The starting design is a 90-residue minibinder set against a DUF3027 domain-containing protein from Actinomycetota, possibly just one domain of it. Every structure, and every gain, loss or lack of change described here, is a computational estimate rather than a measurement.

Target: MVVLPGPDSLIAPEWVEYRDRILPEDIQPGVIVPSILDDTRLAPGVHSLIHDEELDPMQVFDLGLSRARVLSIEGRDQASKRWYAGDSGPNALIAQSAPKPCQTCGFFLPIAGSLRASFGVCANAIAPDDARVVSVDHGCGAHSEATVK

Starting design: SELKKLFKEFLKRYKEAMENPNDPEVQRRFRNQFKEFLRAAKKLLKNDPEIMEFIRIMLEIIDKGDIFEIKDKIIEYRGGLINILKYIYQ

Here is the predicted structure of the unmutated complex.
Amino acid sequence: MVVLPGPDSLIAPEWVEYRDRILPEDIQPGVIVPSILDDTRLAPGVHSLIHDEELDPMQVFDLGLSRARVLSIEGRDQASKRWYAGDSGPNALIAQSAPKPCQTCGFFLPIAGSLRASFGVCANAIAPDDARVVSVDHGCGAHSEATVK
Amino acid sequence: SELKKLFKEFLKRYKEAMENPNDPEVQRRFRNQFKEFLRAAKKLLKNDPEIMEFIRIMLEIIDKGDIFEIKDKIIEYRGGLINILKYIYQ
């Protein structure tokens, strides 16, 4: 992992100048890049958050009322396209030889919201996709309901 | 006060709807309660464009989408909801 400036990358006064000097070719795995202010993958930010002891904090979190910015519909759609087309989607070689899809696997943890119909996270420690987003029609040989013939 | 009561009822029905996504009676009760909340907010707070945008978007989706699609829209347009809540809790 490479962190492209030291501690001052976490300090607000000079972050804008650093961000403006980052070229597309500088971006690679492990490089920390500041988020942009008008990122269309995020819904518009809010200036204040709701904190009320009378409200269930899980509902406040669930409705995005405790976060300054949240994923936009565009951001969700772009991410789901990448995930579905990738190595944890239905067209991966491992999925094509899988005995059963992730949708029927006991280790499959669905993502909350409308994405639950298409994606979840694999919780099987011995599976190649452990801790990764997988589509419901992905699969691997470590399926919980796989039988040894 | 009245709007605060309606918001608390909305949260109650929202929780029931999230837990029972395929129960038509639960879904209908949620949608009716949400509409009641939105109409009250519209009447009292019509001068805030962010609130009015939230209300407009919610009324477009409320009878067309399932509870999870409605949730996605609430989250994306939550700026208007937060402005309603500022009125209720300030």

The binder meets the target with its first and fourth helices. On the first, K4 and K8 form salt bridges with target E54, while F7 and Y14 rest against target L55 and L63. On the fourth, I74, I75, L81, I82 and L85 cover a nonpolar patch made of target V46, I50, L63, L65 and V70. R78 hydrogen-bonds to a target loop, and D72 pairs with target R76. Each variant is compared with the baseline, the best design so far. Residues belong to the binder unless marked as the target's.

The first variant combines K4Q, I75A and R78Y. K4 pairs with target E54, I75 touches target L63 and V70, and R78 hydrogen-bonds to the backbone of target G64, R67 and A68. Predicted affinity is much lower, and the binder cannot be placed reliably. Tyrosine cannot reproduce arginine's spread of hydrogen-bond donors, which is a plausible cause, though the other edits may contribute.

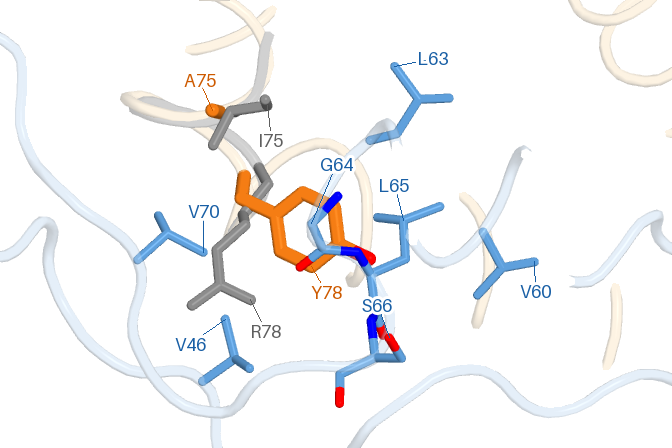
R78Y and I75A overlaid on the baseline's pose near target V46, L63, G64 and V70, with old side chains gray, new ones orange and target residues blue. Only one of the repeated predictions is pictured each time, with dashes for its possible hydrogen bonds; the discussion ignores those that don't recur across predictions.

Next come K8Y, K15P and I82T. K8 bridges to target E54, K15 grazes target Q59, and I82 sits against target V46, I50 and L65. The set is predicted to weaken binding. Y8 hydrogen-bonds to target D52 and P15 meets target Q59, but T82 keeps only target V46, and L85 loses target I50. Thinner nonpolar coverage probably costs something, as may a proline within a helix.

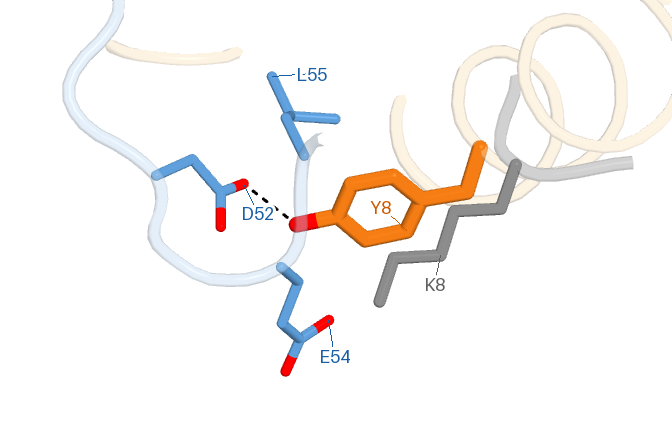
K8Y beside target D52, E54 and L55.

D72E, I82F and L85R alter both ends of the fourth helix's footprint. D72 bonds to target R76 and S114, I82 lies in the nonpolar patch, and L85 touches target I50. The combination is predicted to be very damaging, leaving no dependable model of the complex. Phenylalanine may be too bulky for the space isoleucine fills, but no edit is isolated.

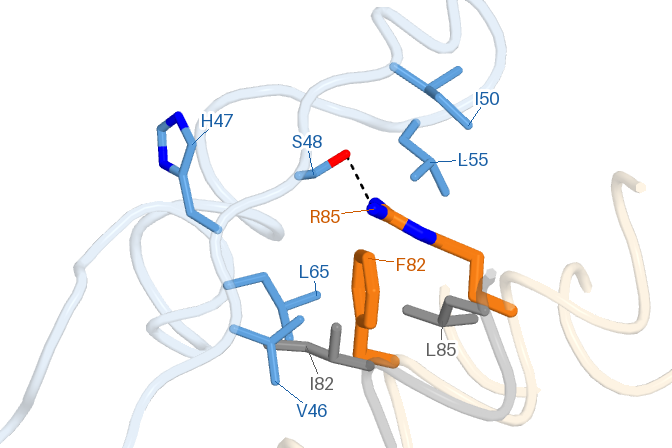
I82F and L85R near target V46, I50, L55 and L65.

Another variant carries I75Q, E76Q and L81V. I75 contacts target L63 and V70, E76 lies along target S72 and I73 with a hydrogen bond to the latter's backbone, and L81 touches target L65. Predicted affinity is higher, and all three edits enter the baseline. Q75 stays against target L63 and adds a hydrogen bond to the backbone of target D62, while Q76 and V81 keep their predecessors' contacts. The added bond is a reasonable explanation, since glutamine can rest on a nonpolar surface while its amide reaches a polar partner. The credit nevertheless belongs to the group.

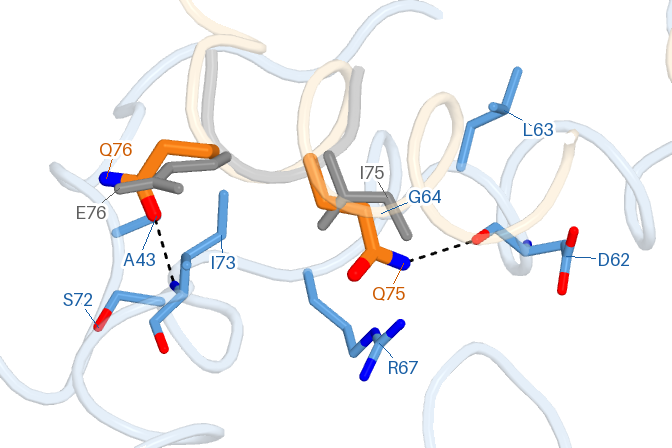
I75Q and E76Q with target D62, L63, S72 and I73.

Y14F, R78L and L85F each make a side chain less polar or larger. Y14 hydrogen-bonds to target D62, R78 holds the target loop's backbone, and L85 meets target I50. The result is computed to be strongly unfavorable, with no settled binding arrangement. Neither F14 nor L78 has a side-chain donor, so the likely problem is that target oxygens are left without partners.

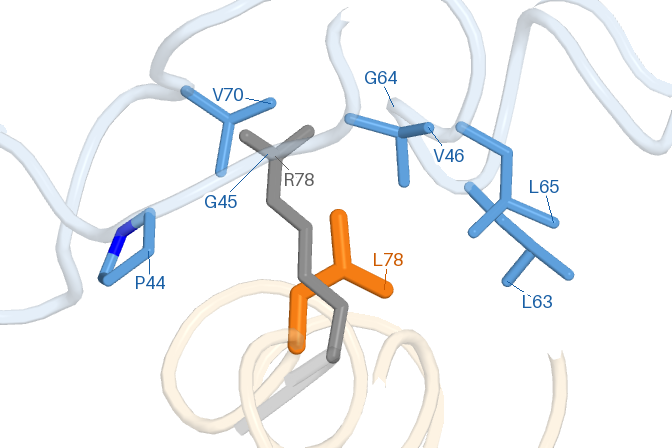
R78L near target V46, G64, L65 and V70.

In the variant with F7M, Q76A and L85R, the outgoing residues touch target L55, target S72 and I73, and target I50, respectively. Together the edits are predicted to weaken binding greatly. M7 has no consistent contact, and A76 retains only a nonpolar contact with target I73. R85 stays beside target I50 and gains a salt bridge to target D52. That new charge pair apparently cannot make up for what is lost at the other positions.

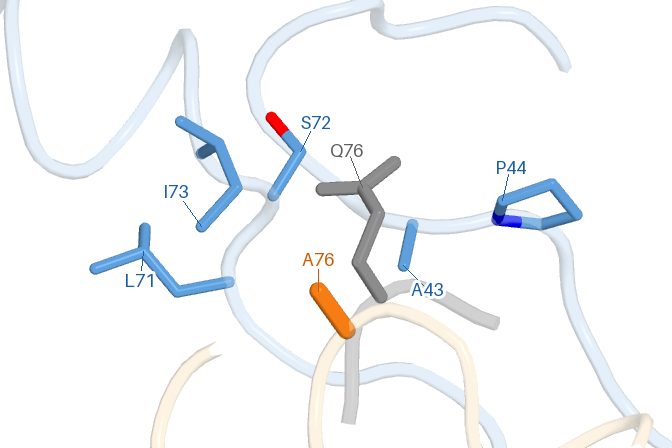
Q76A beside target L71, S72 and I73.

M18K, V81L and Y89L follow. M18 only skims target D62, V81 touches target L65, and Y89 hydrogen-bonds to target D52. This set is predicted to be advantageous and is carried forward, returning position 81 to leucine. K18 forms a salt bridge with target D62 and a hydrogen bond with target Q59. L81 keeps target L65, L89 lies against target I50, D52 and L55, and K4 gains a salt bridge to target D52. Better charge pairing and broader nonpolar coverage could both be helping.

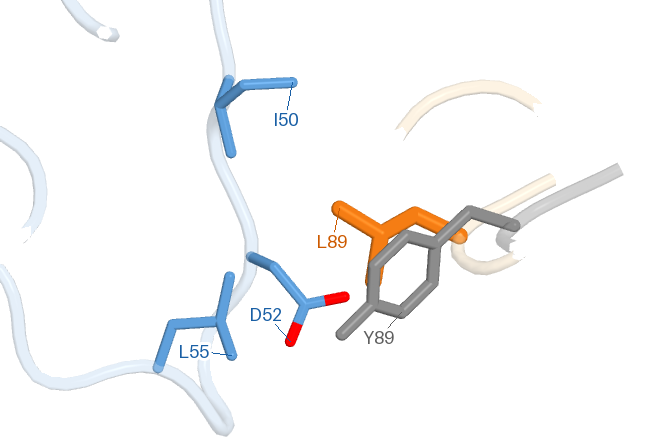
Y89L with target I50, D52 and L55.

K15S, D66Q and K71N each remove a charge. K15 rests on target Q59, D66 in a binder loop pairs with target R116, and K71 pairs with target D62. Predicted affinity drops sharply, and the binder's position becomes uncertain. Giving up these salt bridges together may be responsible, although this says little about the worth of either alone.

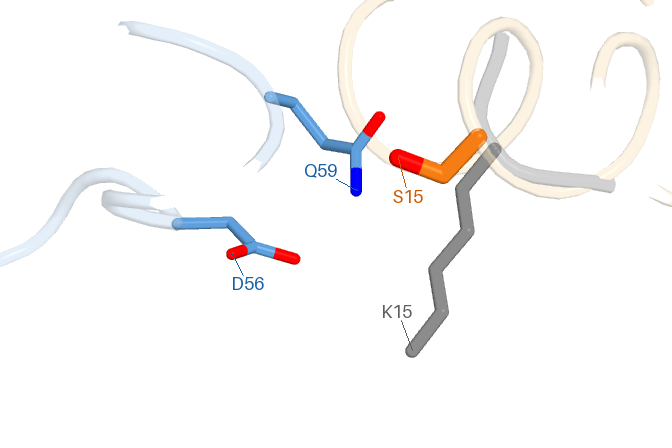
K15S overlaid on the baseline's pose near target D56 and Q59.

The edits K8R, D66W and L81W introduce larger side chains where the baseline contacts target E54, R116 and L65, respectively. They are predicted to be highly damaging, and no credible bound structure emerges. Arginine preserves the charge at position 8, so suspicion falls more on the tryptophans. One removes an acid, and the other may crowd target L65.

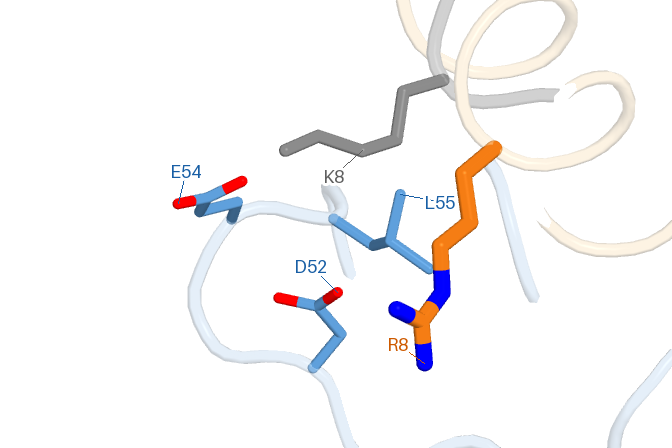
K8R near target D52, E54 and L55.

K86E is a single edit, reversing the charge of a residue that lies against target S48. It is computed to be very unfavorable, and the binder no longer docks convincingly. Such a modest contact does not explain so large an effect. One possibility is repulsion from the acidic stretch around target D52 and E54.

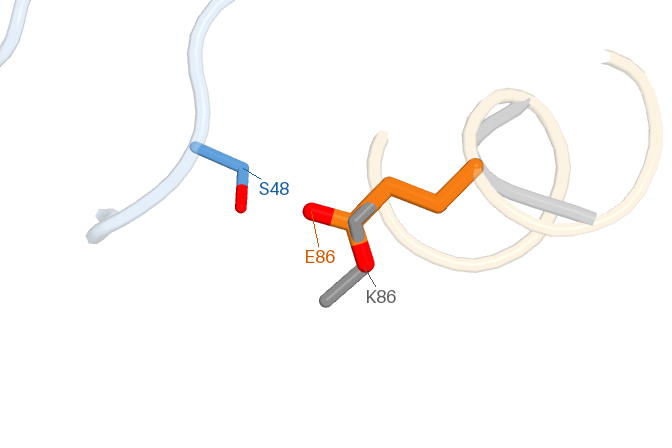
K86E overlaid on the baseline's pose beside target S48.

L11S also comes alone, replacing a leucine that sits against target L55 and Q59. Predicted affinity is far lower. S11 has a backbone hydrogen bond to target Q59 but loses the leucine's nonpolar contacts. The position appears to need a hydrophobic side chain large enough to fill the space, which serine cannot do.

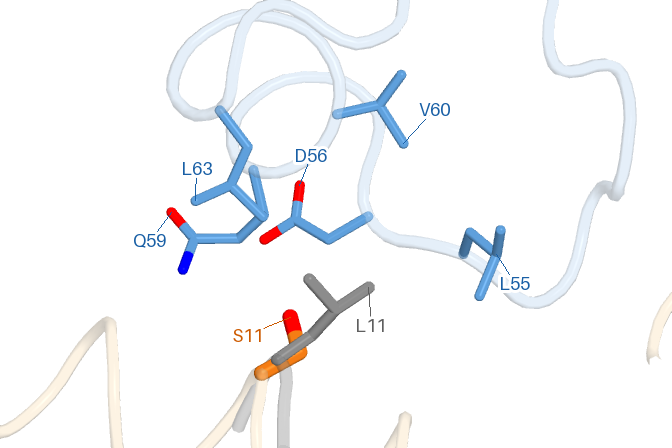
L11S among target L55, Q59, V60 and L63.

D72Y, Q75K and L81S run along the fourth helix. D72 bonds to target R76 and S114, Q75 to the backbone of target D62, and L81 covers target L65. The variant is predicted to weaken binding severely, with no trustworthy placement. Any of the edits could be the cause: tyrosine forfeits a salt bridge, lysine brings a charge beside target L63, and serine offers little to a nonpolar surface.

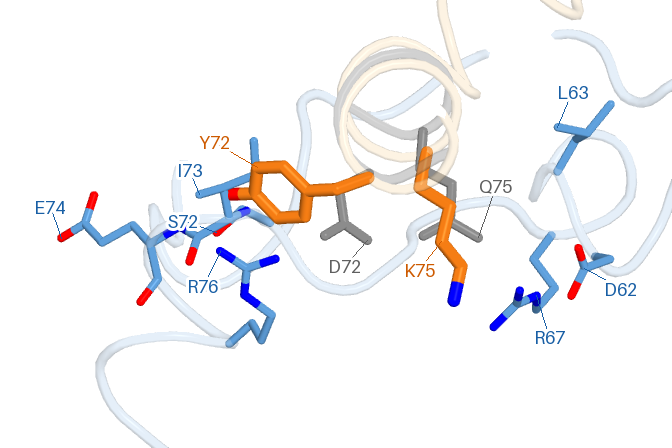
Q75K and D72Y overlaid on the baseline's pose near target D62, L63, I73 and R76.

G65L, Q75V and K86Y are tried together. G65, in a binder loop, has no regular partner, Q75 contacts target D62 and L63, and K86 touches target S48. The outcome is computed to be markedly unfavorable. V75 keeps target L63 but loses the hydrogen bond, and neither new residue at 65 or 86 holds a contact. This fits a useful role for both the amide at 75 and the lysine at 86, without separating them.

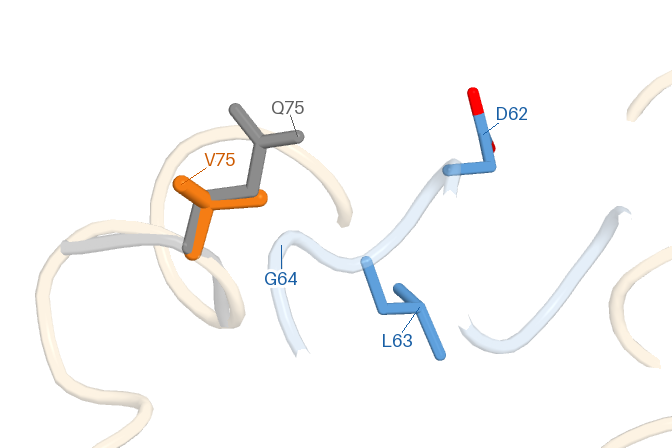
Q75V by target D62, L63 and G64, with the earlier binder overlaid on the variant's pose.

K8H, K15Q and K71R replace lysines that contact target E54, Q59 and D62, respectively. The edits are predicted to be tolerated, with about the same affinity, and the baseline is kept. H8 and Q15 only brush the target, while R71 preserves the salt bridge and adds a hydrogen bond to the backbone of target D62. Either the lysines at 8 and 15 contribute little, or R71 offsets their loss.

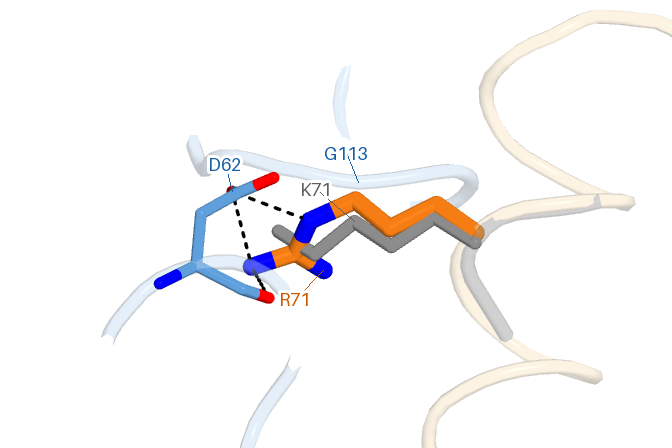
K71R with target D62 and G113.

F7Y, Q75L and R78K alter residues that meet target L55, target D62 and L63, and the target loop around G64, respectively. Predicted affinity is much lower, and the complex is too uncertain to read contacts from. Lysine keeps the charge at 78 but lacks arginine's flat, branched head, so it probably cannot reach the same backbone oxygens. L75 also gives up a hydrogen-bonding group.

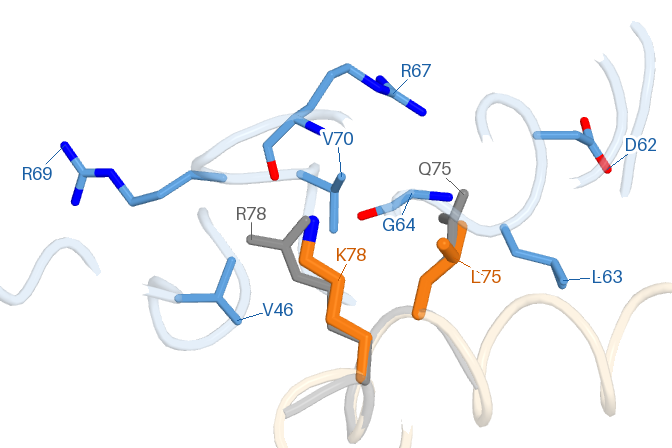
R78K and Q75L overlaid on the baseline's pose near target D62, L63, G64 and R67.

G65E, made alone, puts an acid at a loop position with no lasting target contact. It is predicted to strengthen binding and joins the baseline. E65 has no steady partner either. Elsewhere, E69 gains a salt bridge with target R76 and Q75 reaches target V70, while K71 loses target D62. The contacts give no direct explanation, though replacing a flexible glycine may adjust the loop and the helix after it.

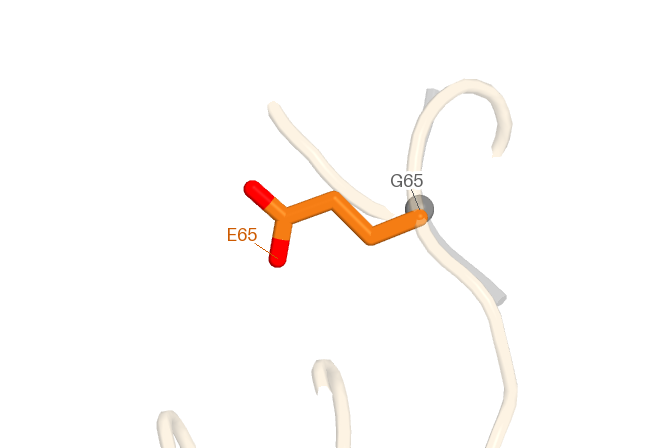
G65E, with no target residue close enough to be drawn.

Y14H, Q76E and R78P affect both contacting helices. Y14 touches target Q59 and L63 and bonds to target D62, Q76 bonds to the backbone of target I73, and R78 holds the target loop despite the like charge of nearby target R69. The edits are predicted to be severely damaging, and no reliable complex results. The starting design accommodates E76, so P78 is a likelier cause, since it removes arginine's hydrogen bonds and can distort the helix. H14 may add to the loss.

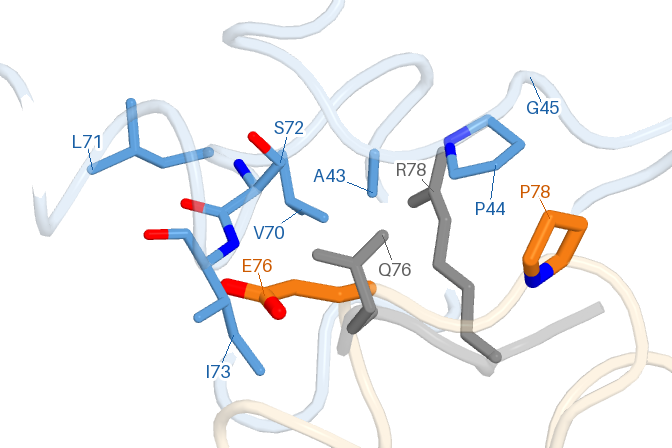
R78P and Q76E overlaid on the baseline's pose near target P44, V70, S72 and I73.

The best design overall differs from the start by M18K, G65E, I75Q, E76Q and Y89L. Its predicted affinity is far higher, and its interface is modelled with confidence.

Final design: SELKKLFKEFLKRYKEAKENPNDPEVQRRFRNQFKEFLRAAKKLLKNDPEIMEFIRIMLEIIDKEDIFEIKDKIQQYRGGLINILKYILQ

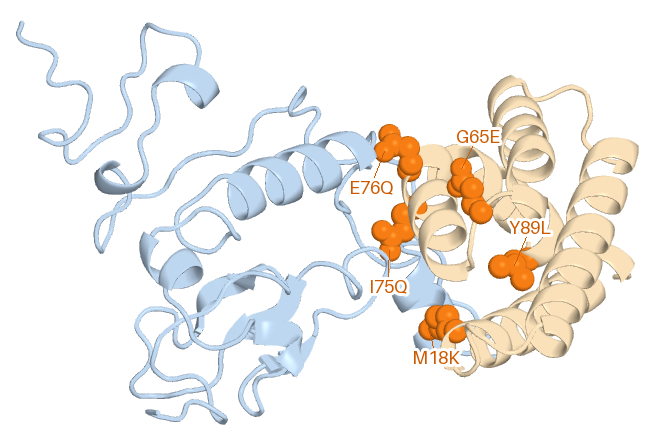
The final complex, with the target pale blue, the binder pale orange and side chains that differ from the start as orange spheres.

The predictions favor continuous nonpolar coverage of target V46, I50, L55, L63 and L65, supplied by F7, L11, I74, L81, I82, L85 and L89. The evidence is clearest for leucine at 11. Medium aliphatic side chains suit 81 and 82, whereas variants with polar or large aromatic residues there fare poorly.

Around that patch, they favor side chains that hydrogen-bond to the target's backbone: glutamine at 75 and 76, and especially arginine at 78. Every variant replacing R78 loses its modelled placement, although each carries other edits too. Y14 appears worth keeping for target D62 and L63.

At the edges, the favored arrangement has lysines at 4 and 18 facing target D52, E54 and D62, and acids at 69 and 72 facing target R76. Lysine is preferred at 86, and glutamate over glycine at 65, while positions 8, 15 and 71 show some latitude. The predictions argue against an acid at 86, proline in the contacting helices, and giving up nonpolar contact or backbone hydrogen bonds for an extra salt bridge.